The target is a hemerythrin-like domain-containing protein from a hydrothermal vent metagenome. Its site is a mostly helical surface mixing charged and hydrophobic side chains, and a 92-residue minibinder meets it with helices 1 and 3. All structures and binding outcomes here are computed, not measured.

Target sequence: MALIKWSEERHMLGIGEVDSQHRRLIDVVNGLQAALSEGQAKEVVCNFLSVMEEYSRNHFSYEEELMLSLGYHGYSAKKREHESFLRQLETLSREYRLGNMTVSMNTLNFLKDWLDHHIVNEDREYSPYTQHHGKGVA

Starting binder: MARRRRRSRRLRRKARRLLRMLRAFADEIPFDDDERRRLRKFYERLDALMDAVEDDDDDDDDRAQRLLDGMMDYEVFIARIAQRRRRRRRRR

Backbone model:
């Protein structure tokens, strides 16, 4: 499946910390496709997945706290989407450890598409709130 | 002291595990001189970030995030090397 190409027009929200975290997640997910396809050592890939899981949890917590501070009414739906991503990441880790390469690659491709779509939607969902509320916070 | 120290210890353990694996990985992959130099800088940066997290238990979420950022930056570096080598193999 195609790599996610970072596009400032499509992906940048204008929130520096969030944009930075999104860029890192996109880069790692793209890199994991190559690592899985090359048959990298199992321990190396498992550790990448463990670090990515911890990073994703912190990233989603950051976004959820930001959404609450802004009064964004879609918080609960977004939190459920975040939990679904983390479950799929757990599935990728488990199936890779078990040696199910077909399931692992399919799950990674789903996660890549989910991530791209999710980041783009955040521009439309809560970014306008930062334009209004960011002035009031400063 | 409790929850922030537990998170900090967990993150430091993950970072140490990452560094050990990267040593083993570097021994298996013939990095060129430039790649080895960049890898050494990542080791030094991660060590400093791990020390910062341990030294200031009260200060927390920002330092934990910086350690996580550093770990991710390193994983991106390694992943890009794997991608570049995959592309070379496919051209042959």

Each trial edits the parent, meaning the best binder so far.

Q: In helix 3, binder A82 grazes target Q40. Does A82E improve binding?

A: No, predicted binding falls sharply, with no reliable docking. Glutamate may bring unwelcome charge near target E38 and E43.

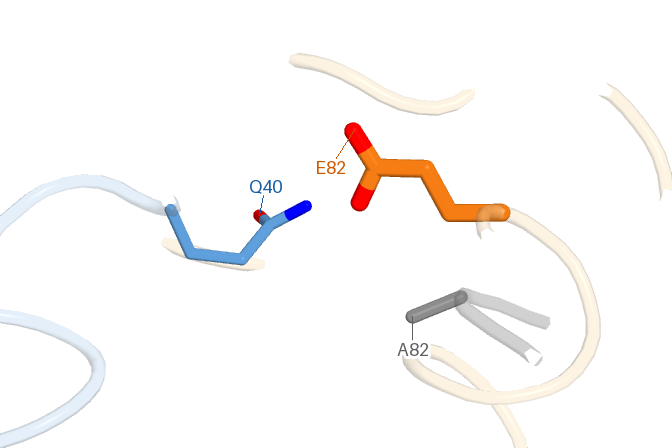
A82E beside target Q40, overlaid on the parent's pose, with the old side chain gray, the new orange and the target blue. The close-ups each come from a single predicted structure, whose polar contacts are dashed; a bond that most other predictions lack is treated as absent in the text.

Q: Binder M72, in helix 3, lies against target R24, L25, V28, V51 and Y55. Does M72V loosen the hold?

A: No, the predicted hold becomes firmer. Valine retains R24, V28 and Y55, and binder Q65 gains a hydrogen bond to target Q21. A compact side chain may let the helix settle better. M72V is kept.

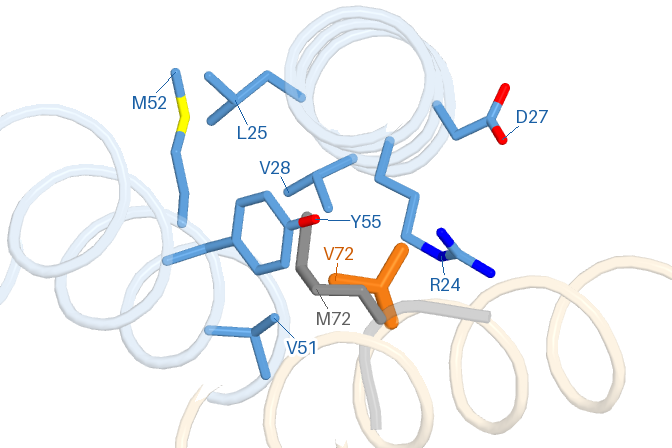
M72V among target R24, V28, V51 and Y55.

Q: Binder M21, in helix 1, brushes target E43 and N47. Binder D69, in helix 3, salt-bridges target R24 and hydrogen-bonds to Y55. Does the M21N, D69L variant bind more tightly than the parent?

A: No, far less tightly in the prediction, which finds no dependable pose. Leucine can make neither of aspartate's polar bonds, though M21N may share the blame.

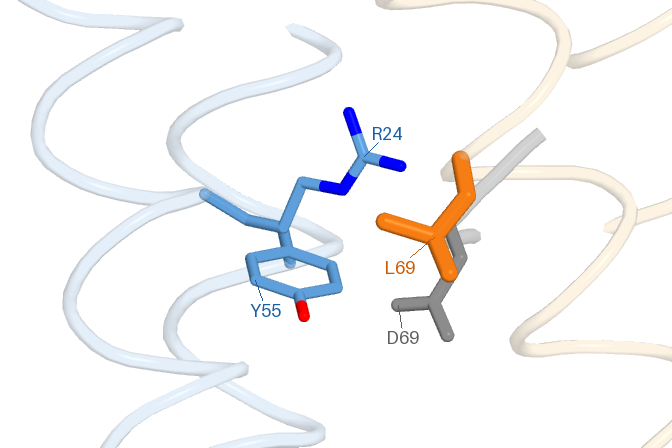
D69L with target R24 and Y55.

Q: Binder K14 and D73 form salt bridges with target E54 and R24, respectively, while binder R17 sits near target R97. Suppose K14Y, R17Q and D73Q are introduced together?

A: Binding would probably weaken greatly, and the placement becomes uncertain. Losing those salt bridges plausibly outweighs any relief of repulsion from R97.

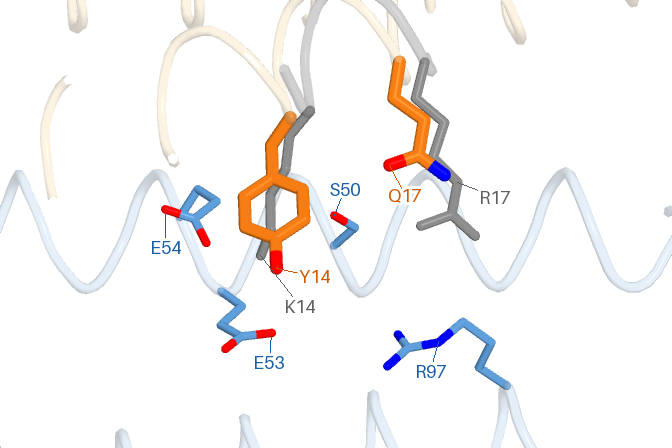
K14Y and R17Q near target S50, E54 and R97, overlaid on the parent's pose.

Q: In helix 3, binder L68 rests on target E54, Y55 and N58, D69 pairs with target R24, and E75 touches target N47 and F48. Do L68A, D69E and E75R make a weaker binder?

A: Yes, much weaker by prediction, with no trustworthy complex. Lost leucine packing, an overlong acid or a crowded arginine could each be responsible.

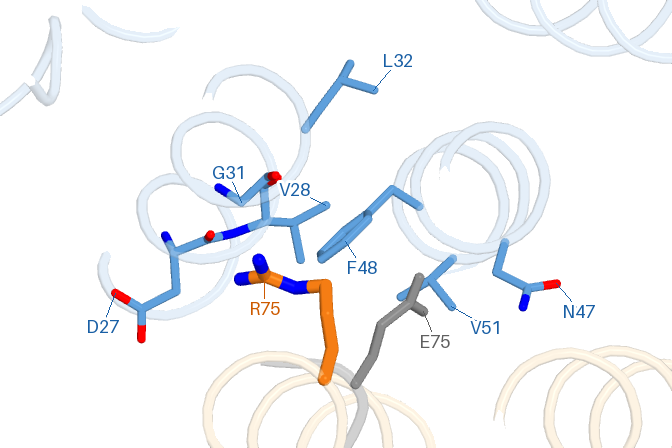
E75R near target V28, N47, F48 and V51, overlaid on the parent's pose.

Q: Binder L18 touches target N47, binder F25 touches V44, and binder E75 hydrogen-bonds to the F48 backbone. Do L18T, F25L and E75G improve binding?

A: No, predicted binding drops steeply and no convincing pose emerges. All three side chains shrink, and glycine may also destabilize helix 3.

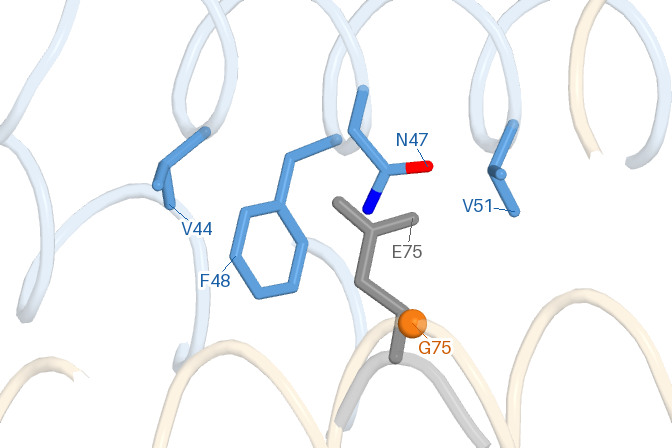
E75G near target V44, N47, F48 and V51.

Q: Binder D62, early in helix 3, has no lasting target contact, while E75 lies against target N47 and F48. Do D62R and E75M reduce the hold?

A: No, the modelled hold strengthens. M75 keeps those neighbors and adds target V28 and V51, while R62 stays out of contact. Methionine plausibly suits this greasy patch better than an acid, but its contribution is not isolated. Both edits are kept.

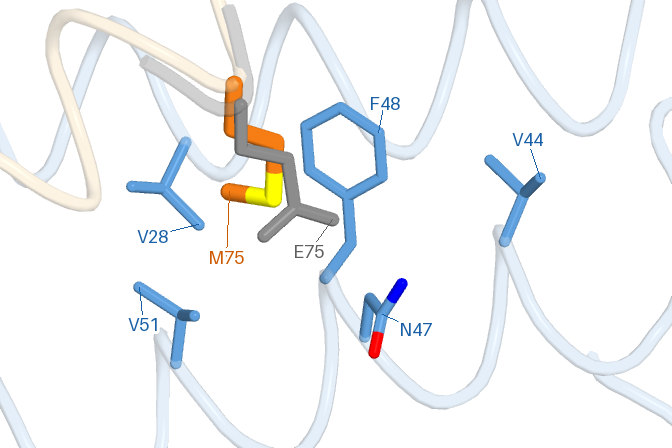
E75M among target V28, N47, F48 and V51.

Q: Binder R63, in helix 3, makes no steady contact with the target. Does the R63I variant bind more tightly?

A: No, it is predicted to bind about as tightly. Isoleucine finds no partner either, and a salt bridge lost between binder R80 and target D27 has no evident cost. R63 stays.

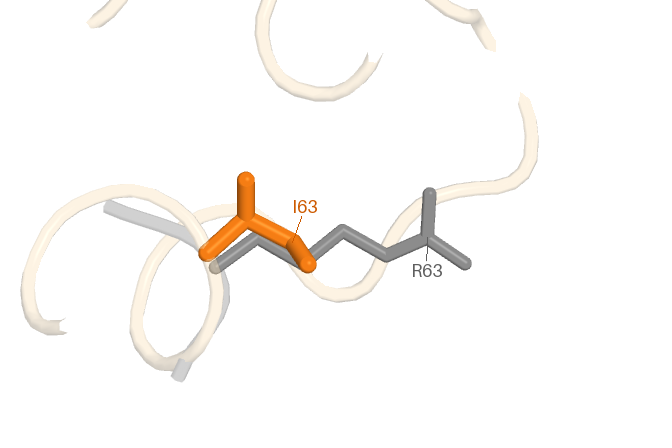
R63I, with no target residue close enough to draw.

Q: Binder F25, in helix 1, leans on target Q40 and V44. What happens with F25L alone?

A: Probably little change in binding. Leucine loses Q40 but still covers V44, so the ring seems dispensable. This suggests the earlier triple edit suffered from L18T or E75G, although its parent differed. F25 stays.

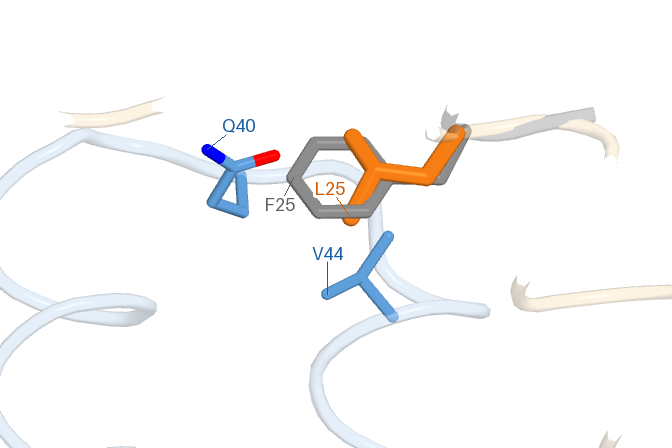
F25L beside target Q40 and V44.

Q: Binder A64, in helix 3, only skims target N58. Does A64N weaken binding?

A: No, predicted binding is essentially unchanged. Asparagine skims N58 too, without forming a hydrogen bond. The edit is dropped.

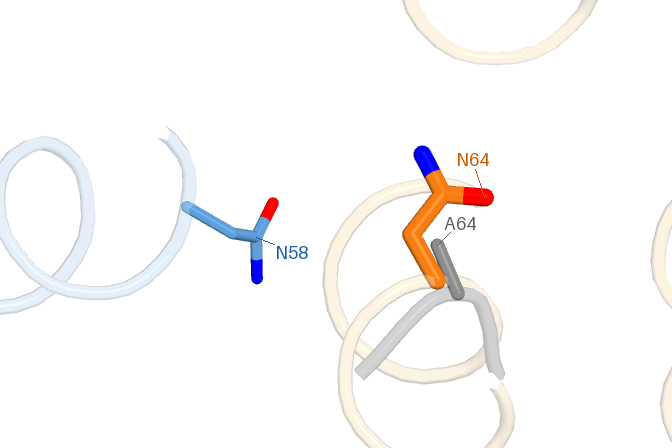
A64N beside target N58.

Q: Back at binder F25, against target Q40 and V44, does F25I improve binding?

A: No, predicted binding stays about the same. Like leucine, isoleucine keeps only V44, suggesting that various sizeable hydrophobic residues serve here. The parent stands.

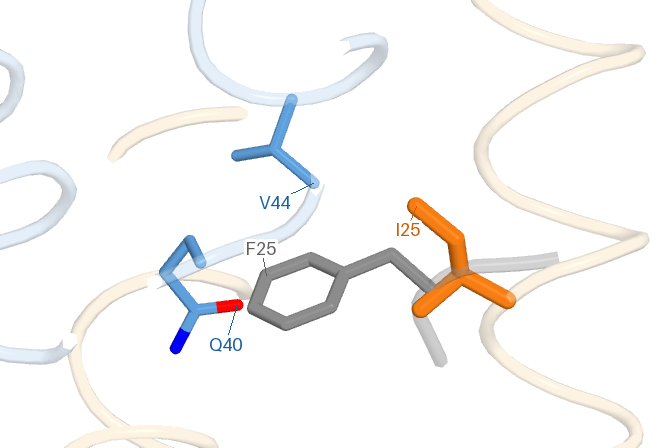
F25I beside target Q40 and V44.

Q: Binder D73, in helix 3, forms a salt bridge with target R24. Does D73W reduce the hold?

A: Yes, the predicted hold is greatly reduced, with no reliable docking. Tryptophan removes the negative charge, as glutamine did in the earlier combination, so R24 probably needs an acidic partner here.

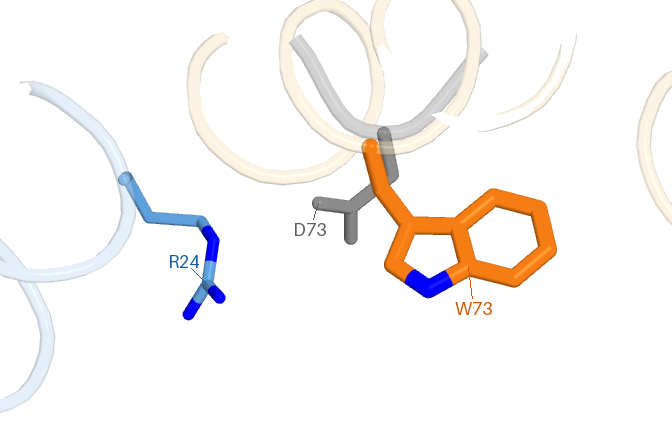
D73W beside target R24.

Q: Binder D69 bonds with target R24 and Y55 but also sits near the like-charged E17. Does the D69Q variant bind more tightly?

A: No, far less tightly by prediction, and its position is uncertain. Glutamine can hydrogen-bond but cannot form a salt bridge. With leucine and glutamate also appearing in much weaker variants, both aspartate's charge and its short reach may matter.

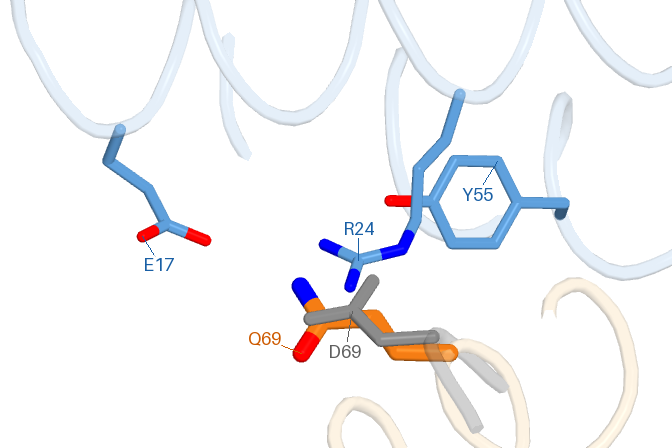
D69Q near target E17, R24 and Y55.

Q: Binder V72 nestles against target R24, V28 and Y55. Suppose it receives the edit V72L?

A: Binding would probably weaken. Leucine touches D27 and V28, giving up R24 and Y55, and binder R66 loses its salt bridge to target E17. Like methionine, it may be too long for the best fit. Valine stays.

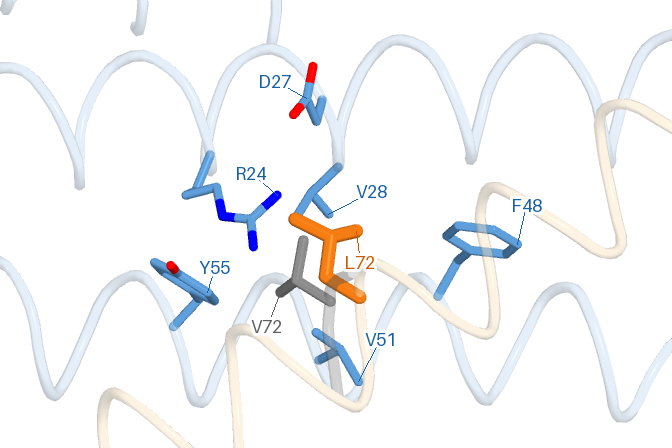
V72L among target R24, D27, V28 and Y55.

Q: Binder R86, late in helix 3, touches target E38 and hydrogen-bonds to its backbone. Does R86A make a weaker binder?

A: No, computed binding hardly changes. Alanine loses these contacts, so they seem to contribute little at this edge of the site. The edit is not kept.

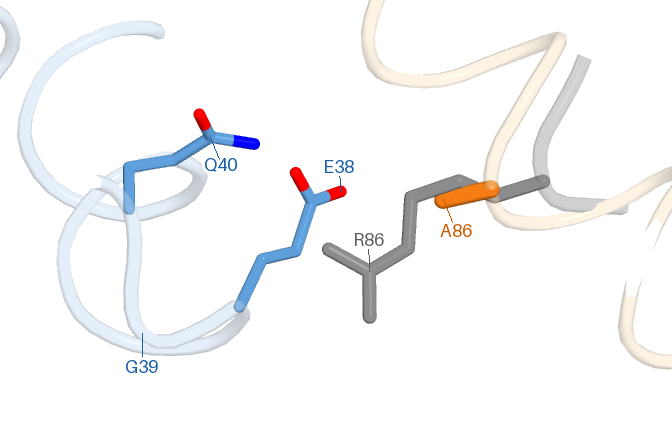
R86A near target E38, G39 and Q40.

Q: Binder D61, in the loop before helix 3, lies near target E65, another acid. Does D61L improve binding?

A: Yes, predicted binding goes up. Leucine rests against E65, probably replacing repulsion with packing. Contacts also shift in helix 1, where binder L22 now meets target N47. D61L is kept.

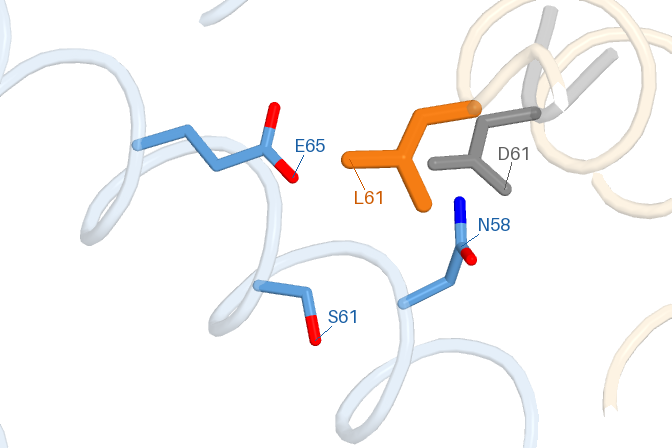
D61L near target N58, S61 and E65.

Q: Binder Q83, in helix 3, lightly touches target G31, A34, A35, E38 and Q40. Does Q83R reduce the hold?

A: No, the modelled hold is about the same. Arginine settles against A34 and E38 but forms no salt bridge, which may be why its charge brings no gain. Q83 stays.

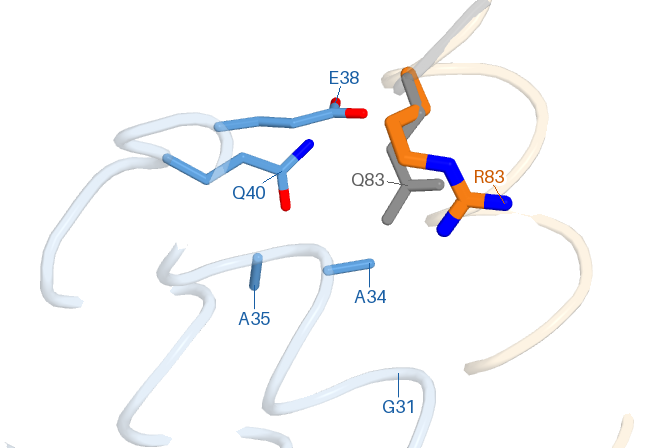
Q83R near target A34, E38 and Q40.

Q: Binder K14 salt-bridges target E54 near R57, binder A79 touches target F48, and binder A82 grazes Q40. Does the K14R, A79L, A82L variant bind more tightly?

A: Yes, it is predicted to bind more tightly. R14 preserves the salt bridge and also lies against R57. L79 reaches G31, Q40 and F48, while L82 only brushes Q40 and V44. Fuller packing at 79 is a plausible reason, though no edit is tested alone. All three are kept.

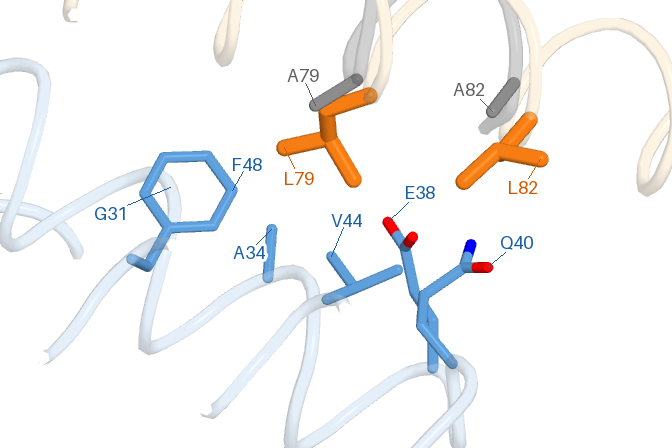
A79L and A82L near target G31, Q40, V44 and F48.

The best design carries K14R, D61L, D62R, M72V, E75M, A79L and A82L. Its modelled interface is confident, and it is predicted to bind far better than the starting binder.

Final binder: MARRRRRSRRLRRRARRLLRMLRAFADEIPFDDDERRRLRKFYERLDALMDAVEDDDDDDLRRAQRLLDGMVDYMVFILRILQRRRRRRRRR

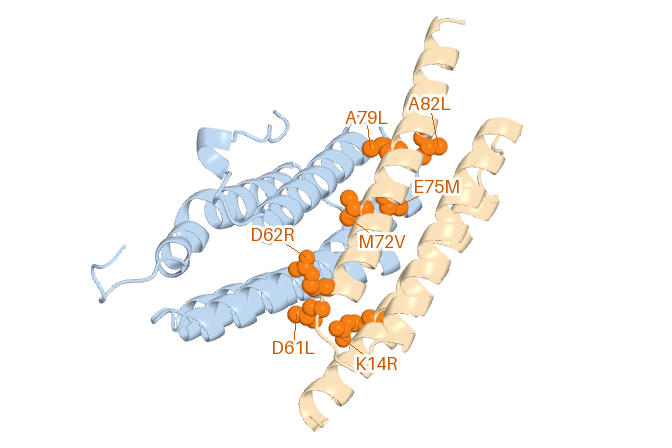
The final complex, with the target pale blue, the binder pale orange and the changed side chains as orange spheres.

The predictions favor a binder that offers target R24 aspartates at both 69 and 73, with D69 also hydrogen-bonding to target Y55. Beside them, position 72 does best with compact valine against target V28 and Y55. Methionine at 75 and leucine at 79 cover target F48, leucine at 68 covers target Y55, and a basic residue at 14 pairs with target E54, although evidence for these comes only from combined edits.

Binder position 25 accepts phenylalanine, leucine or isoleucine against target V44, and the edits tried at 63, 64, 83 and 86 matter little. The predictions argue against acids at 61, where leucine does better, and at 82, against longer side chains at 72, and against removing either aspartate facing target R24.